Minibinder design against the lactose-specific PTS EIIA component

The binder covered a helical surface on the lactose-specific EIIA component of the phosphotransferase system (PTS), where a hydrophobic patch lay among acidic side chains and a pair of histidines. All structures and outcomes here came from computer modelling and remain predictions, untested by experiment.

Target sequence: MKKEDVCMLGFEIVAYAGDARSALLDALSKAKEGHFEEAQELIAEAQENIKNAHKTQTDMLAKEASGDDIEMSFIMIHGQDHLMTTLLLKDLVEHIIYLYKKG

Starting binder, 92 residues: SKAEALAKAEKYIAEAIEVINEIIAESDDPATIDQSITLRALLRQGKYGKNGQKYVDKIKHVARRPGQEKKPLHIKLEALADKAEKEVAKMQ

Computed backbone of the complex, before any changes:
């Protein structure tokens, strides 16, 4: 896989994970105001974006496992850090919303 | 001709990069800034002939980013992406 294609896929991951992060932060704001249904809708949007980013990563892992030469790209590395930190944020959002509901 | 369409597509993408520079300078949304910086890096490496639609799609993603898509710079960016898309279609 050539560097141009790796950079394009890296951008897709950055964009999807970034959109998911924005939605998760908005969900926290809604939950803080007691708007838990709106918060859950935003989490569902985030999960859809995470699914798209994760599929791109999984497809690349499958290509690497099949012996494809995959060129390195800092844009792809940036995409990986966005995806991983967004997944962590999603886990934290669920716990924080639970606390808001109990408080 | 295909060469004329390529030249026009390159012109519209260059104009889109200038709008992206304005978005980076003016936006108050960290995700928009990060995606715009990453998109600019992608576009500067690109060859628009056979992959032109893929680049247009990425421009549209940033232009249509939820919560930003009605801002004047994002509307302008999408309009430039639409113009580039029409020229790219003539090359396919």

The patch included target C7, M8, F11, A15 and I75, bordered by E4, E12, D19, H78 and H82. The binder met it mainly with helices 2 and 3. A script chose the mutations, all in the binder, and each variant was built on and compared with the baseline, the best design up to that point.

Variant 1. K47->P changed a loop residue that grazed target E4, and R65->S replaced a loop arginine that formed a salt bridge with target D19 and a hydrogen bond with S22. The predicted effect was negative. P47 rested against target E4, and S65 kept only a hydrogen bond to D19. Either the lost positive charges or the rigid proline could have been responsible.

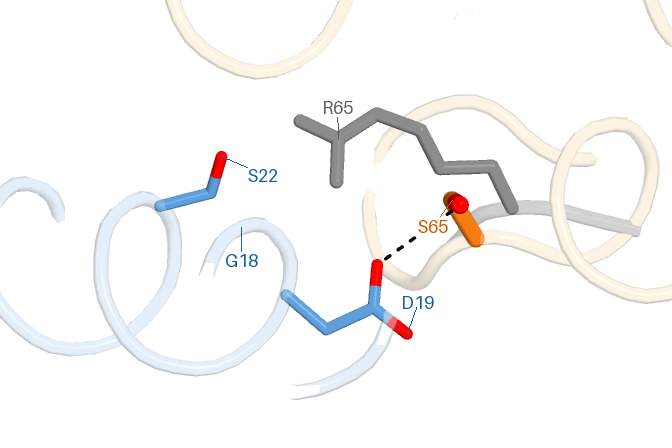
R65->S near target G18, D19 and S22, with the old side chain gray, the new one orange and target residues blue. Throughout, dashed lines are the polar contacts of just the one model drawn; the text counts only contacts that most of the models share.

Variant 2. Q35->R in helix 2 and H61->R in helix 3 replaced residues that both lay against target A15 and hydrogen-bonded to D19; the histidine also touched Y16. The modelled interaction got stronger, and this became the baseline. Both arginines formed salt bridges with target D19, and R61 packed against F11 and A15. Charge pairing probably suited this acidic edge better than neutral hydrogen bonds, though the two contributions could not be separated.

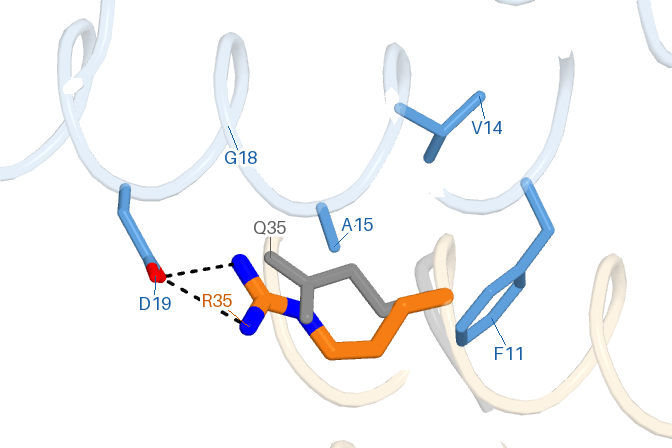
Q35->R beside target F11, A15 and D19.

Variant 3. D34->S shortened a helix 2 residue hydrogen-bonded to target H78 and H82. K58->F replaced a helix 3 lysine that lay across target F11 and paired with E12. The variant scored far below the baseline. S34 hardly reached the histidines, while F58 packed against target M8, F11 and E12 without a salt bridge. The added nonpolar contact apparently could not make up for the lost polar ones.

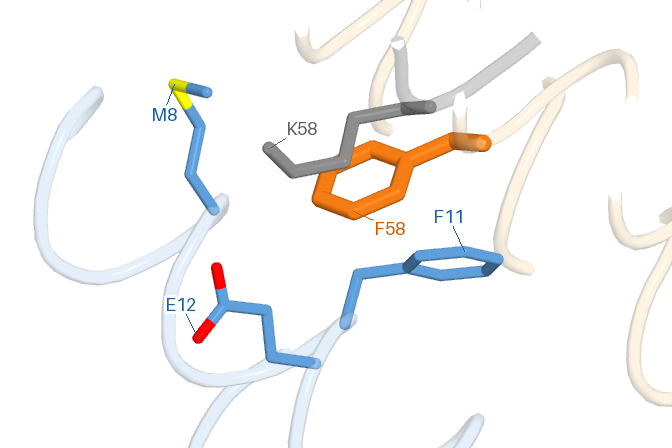
K58->F among target M8, F11 and E12.

Variant 4. D34->E lengthened the acid bonded to target H78 and H82, and K58->A trimmed the lysine that contacted target F11 and E12. A predicted loss followed. E34 kept both hydrogen bonds, while A58 touched only F11. Leaving target E12 without its partner may have mattered, as may the greater flexibility of glutamate.

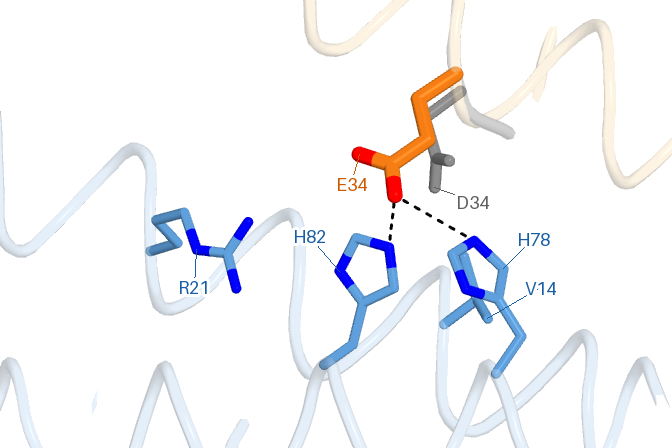
D34->E beside target H78 and H82.

Variant 5. A41->W enlarged a helix 2 residue at the fringe of target I75, and K58->H replaced the lysine paired with target E12. The design underperformed badly in silico. W41 packed against target F74 and I75, and H58 stayed against F11 and E12 without the salt bridge. Binder T38 lost target I75 and binder R61 lost target F11, suggesting that the rings disturbed nearby packing.

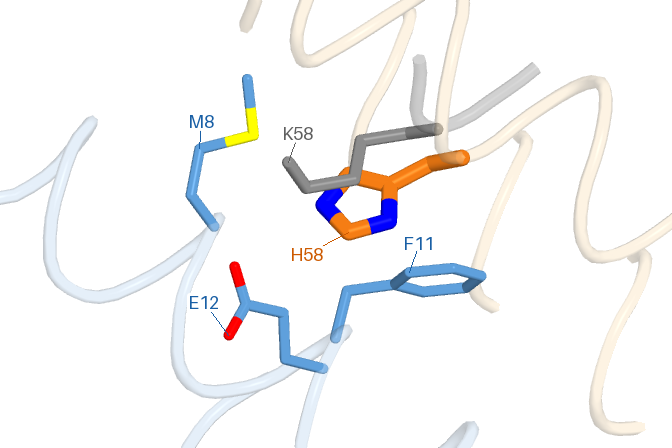
K58->H near target M8, F11 and E12.

Variant 6. L39->N altered a helix 2 leucine resting on target F11. Y55->I replaced a helix 3 tyrosine that packed against target E4 and M8 and hydrogen-bonded to E4. The predicted effect was strongly negative, and the model could not place the binder reliably. Asparagine is a poor partner for a phenyl ring and isoleucine has no hydroxyl for the acid, so either might have loosened the interface.

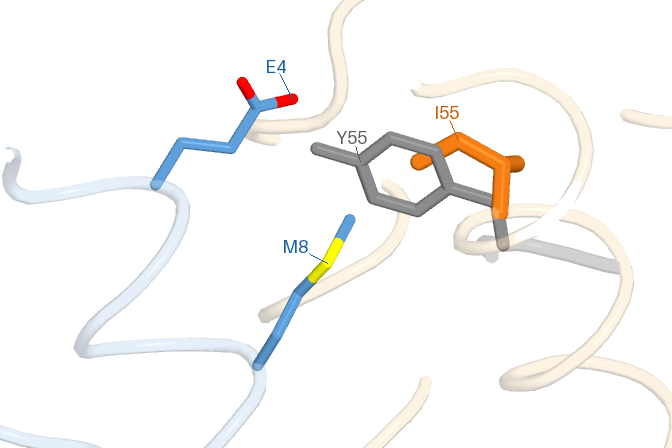
Y55->I near target E4 and M8, with the variant overlaid on the earlier design's pose.

Variant 7. K54->R changed a helix 3 lysine lying against target M8, and P66->K changed a loop proline with no lasting target contact. The result was a predicted gain, and both mutations were carried forward. R54 kept the M8 contact and added a salt bridge to target D5, while K66 paired with target E45. Reaching acids at opposite ends of the site was the likely benefit.

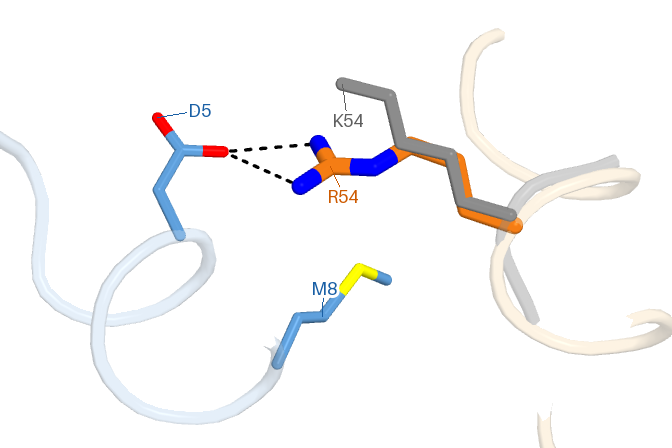
K54->R beside target D5 and M8.

Variant 8. L39->E and L42->I altered two helix 2 leucines, the first touching target F11 and the second C7, M8 and F11. The modelled interaction became much weaker, with no dependable binding arrangement. Burying a carboxylate beside F11 would be costly, and isoleucine, which branches near the backbone, may have fitted the patch less well than leucine.

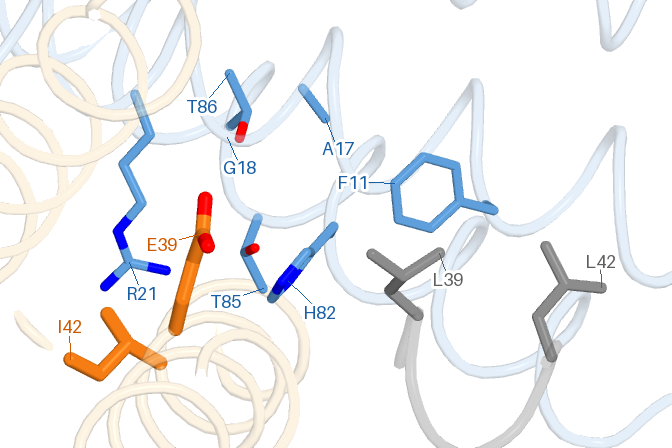
L42->I and L39->E, overlaid on the earlier design's pose, with target F11, R21 and H82 among the residues drawn.

Variant 9. K58->A removed the lysine contacting target F11 and E12, and R61->Q replaced the arginine that touched target F11 and A15 and paired with D19. The variant scored about level with the baseline and was not adopted. A58 still touched F11, and Q61 kept A15 and a hydrogen bond to D19. Binder R54, absent from variant 4, now paired with target E12, which may explain why the alanine was tolerated here.

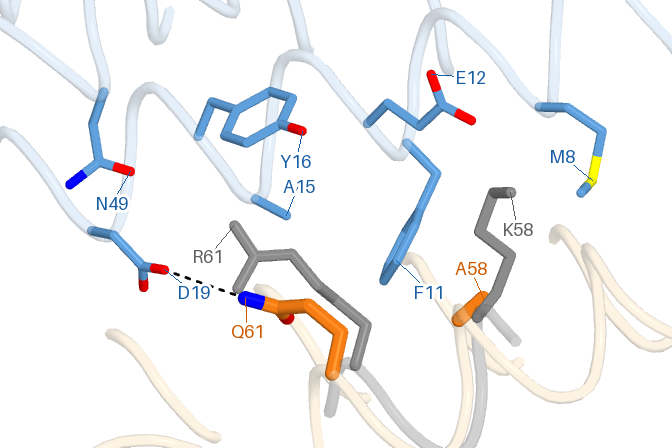
R61->Q and K58->A facing target F11, E12, A15 and D19.

Variant 10. A41->T modified the alanine just within reach of target I75, and N51->Y replaced a loop asparagine hydrogen-bonded to target E4. In silico, the pair underperformed. T41 packed against I75 and binder R61 gained a salt bridge to target E12, but Y51 only brushed E4. The lost hydrogen bond may have outweighed those additions.

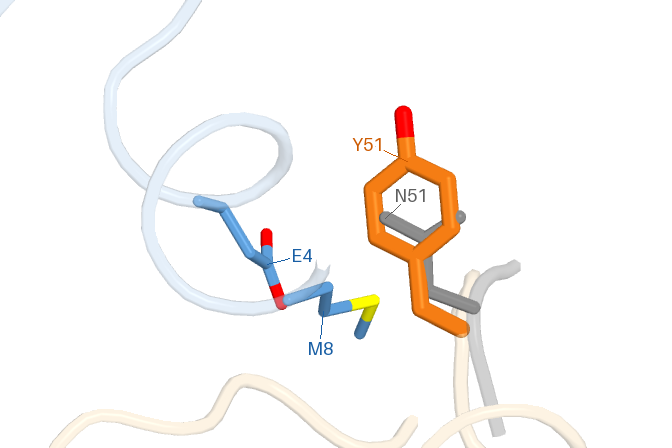
N51->Y near target E4 and M8.

Variant 11. L42->E put an acid in place of the leucine covering target C7, M8 and F11. R54->W replaced the arginine that contacted target D5 and M8. The predicted loss was large, and the binder's position became uncertain. Glutamate would bring charge into a hydrophobic patch with acidic surroundings, and tryptophan could not form the salt bridge to D5.

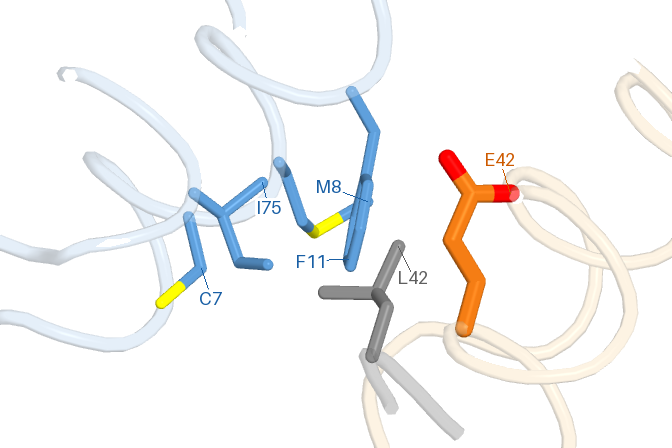
L42->E among target C7, M8, F11 and I75.

Variant 12. Y55->Q replaced the tyrosine against target E4 and M8, and R61->N shortened the arginine spanning target F11, A15 and D19. This scored far below the baseline and gave no trustworthy pose. Since a neutral amide at binder position 61 had been tolerated in variant 9, losing the tyrosine ring was a plausible cause, although asparagine might also have been too short.

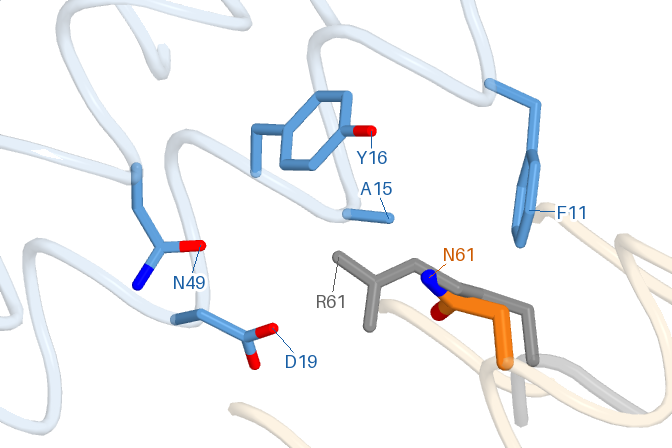
R61->N near target F11, A15, Y16 and D19.

Variant 13. G46->Y added a ring at a loop glycine that skimmed target E4, and R54->L replaced the arginine contacting target D5 and M8. The modelled interaction weakened sharply. Y46 found no stable target contact, and L54 kept M8 but lost D5. The missing salt bridge may have been compounded by strain in a loop deprived of its flexible glycine.

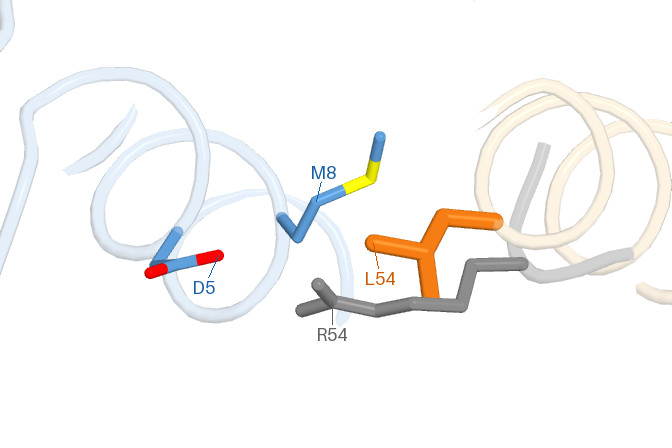
R54->L beside target D5 and M8.

Variant 14. T38->M changed a helix 2 threonine packed against target F11 and I75, and L42->H changed the leucine over target C7, M8 and F11. The predicted effect was severely negative, leaving the docking unresolved. Methionine may have crowded this closely packed spot, while histidine would have put polar atoms against nonpolar side chains.

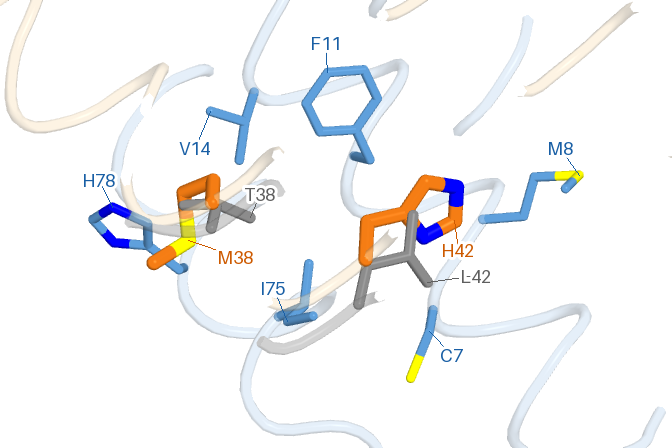
T38->M and L42->H near target C7, M8, F11 and I75.

Variant 15. L39->M in helix 2 and V62->A in helix 3 altered two residues that touched target F11. The variant underperformed by a wide margin in silico. M39 still met F11, but A62 made no consistent contact. Binder R61 also lost target F11, and binder T38 lost target I75. A looser enclosure around the phenyl ring seemed the likeliest reason.

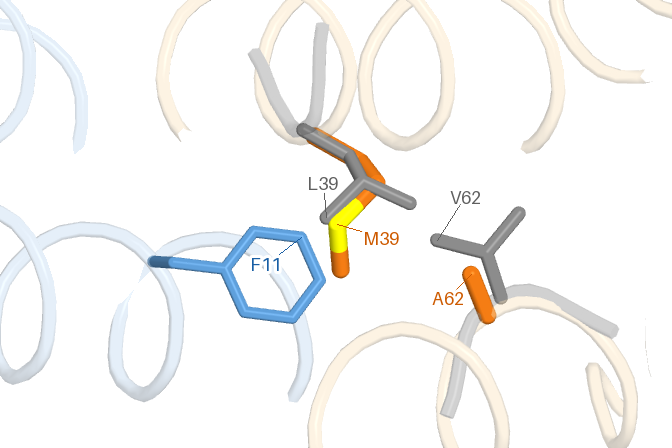
L39->M and V62->A around target F11.

Variant 16. L39->A shrank the leucine on target F11, and R61->Q replaced the arginine contacting target F11, A15 and D19. The model predicted a loss. Both new residues touched F11, but Q61 no longer bonded to D19, and binder V62 slipped off F11. Binder R35 made extra contact with target F11 and A15, apparently too little to compensate.

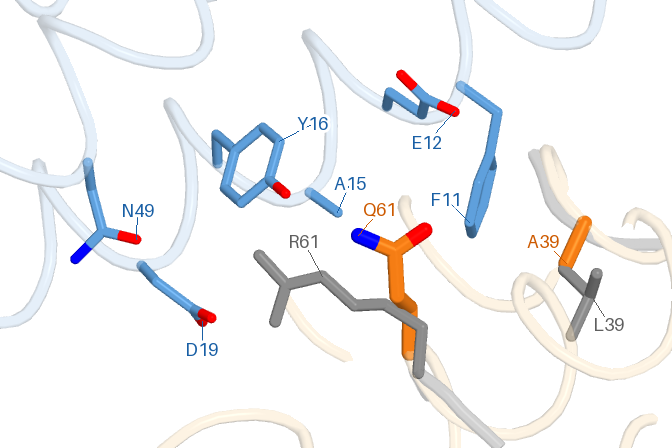
R61->Q and L39->A near target F11, A15 and D19.

Variant 17. V62->A reduced the valine on target F11, and R65->N replaced the arginine bonded to target D19 and S22. The design scored below the baseline. A62 only grazed F11, and N65 held no regular target contact. As in variant 15, thinner packing on F11 may have contributed, though the valine was never changed alone.

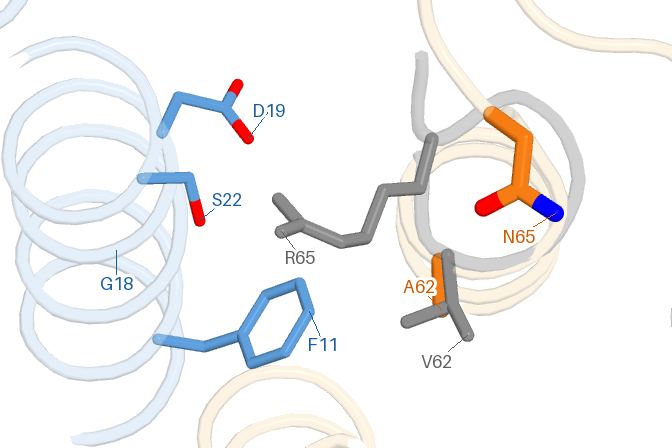
R65->N and V62->A near target F11, D19 and S22.

Variant 18. D57->N neutralized a helix 3 residue with no persistent target contact, and R65->M replaced the arginine bonded to target D19 and S22. The predicted effect was positive, and the variant became the baseline. Neither new residue held a target contact, so the reason was unclear. Binder R35 gained packing against target F11, A15 and G18, but had made similar contacts in poorer variants. Removing a negative charge near an acidic surface may have helped, and binder R35 and R61 may have sufficed for target D19.

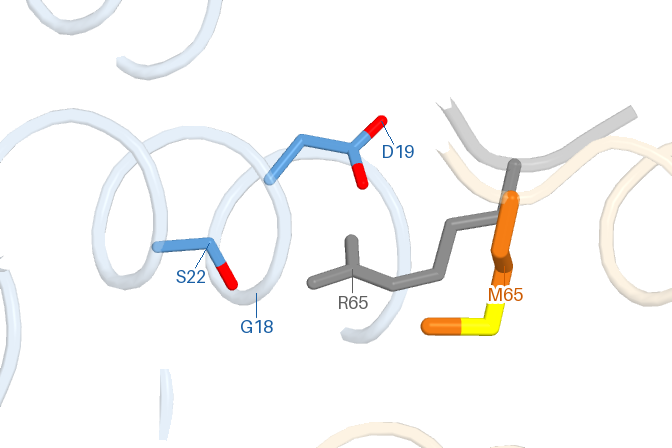
R65->M near target G18, D19 and S22.

Variant 19. L39->R replaced the leucine on target F11, and Y55->R replaced the tyrosine against target E4 and M8. The modelled interaction got far weaker, and no convincing complex emerged. Despite the acids nearby, these positions probably needed nonpolar or aromatic packing more than positive charge.

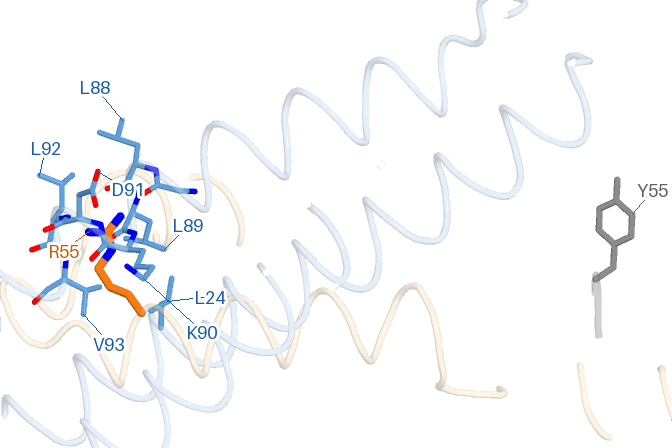
Y55->R, overlaid on the earlier design's pose, with target L24, L87, K90 and D91 among the residues drawn.

The best design overall was variant 18, which carried Q35->R, K54->R, D57->N, H61->R, R65->M and P66->K. It scored far above the starting binder, and its interface was predicted with confidence.

Final binder sequence: SKAEALAKAEKYIAEAIEVINEIIAESDDPATIDRSITLRALLRQGKYGKNGQRYVNKIKRVARMKGQEKKPLHIKLEALADKAEKEVAKMQ

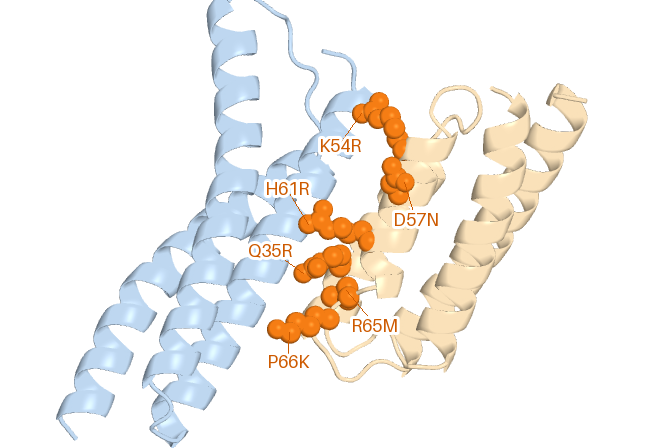
The final complex, with the target pale blue, the binder pale orange and side chains that differ from the start as orange spheres.

The predictions favored a nonpolar center over target F11 and M8, supplied by binder T38, L39, L42 and V62, with Y55 providing both a ring against target M8 and a hydrogen bond to E4. Every variant that changed one of these lost ground, even with conservative replacements, although mutations always came in pairs and individual blame remained uncertain.

Around that center, the model preferred long, basic side chains facing the target's acids: binder R35 and R61 at target D19, R54 at D5, K58 at E12 and K66 at E45. Some were replaceable, since binder R65 was absent from the best design and K58 and R61 could be exchanged together with little predicted change. Short hydrogen-bonding residues completed the rim, with binder D34 at target H78 and H82, and binder N51 at target E4.

The predictions argued against charged or polar replacements for binder L39 and L42, against replacing Y55, and against shrinking V62. They also disfavored every variant that introduced a large aromatic residue at the rim, whether at binder position 41, 46, 51, 54 or 58.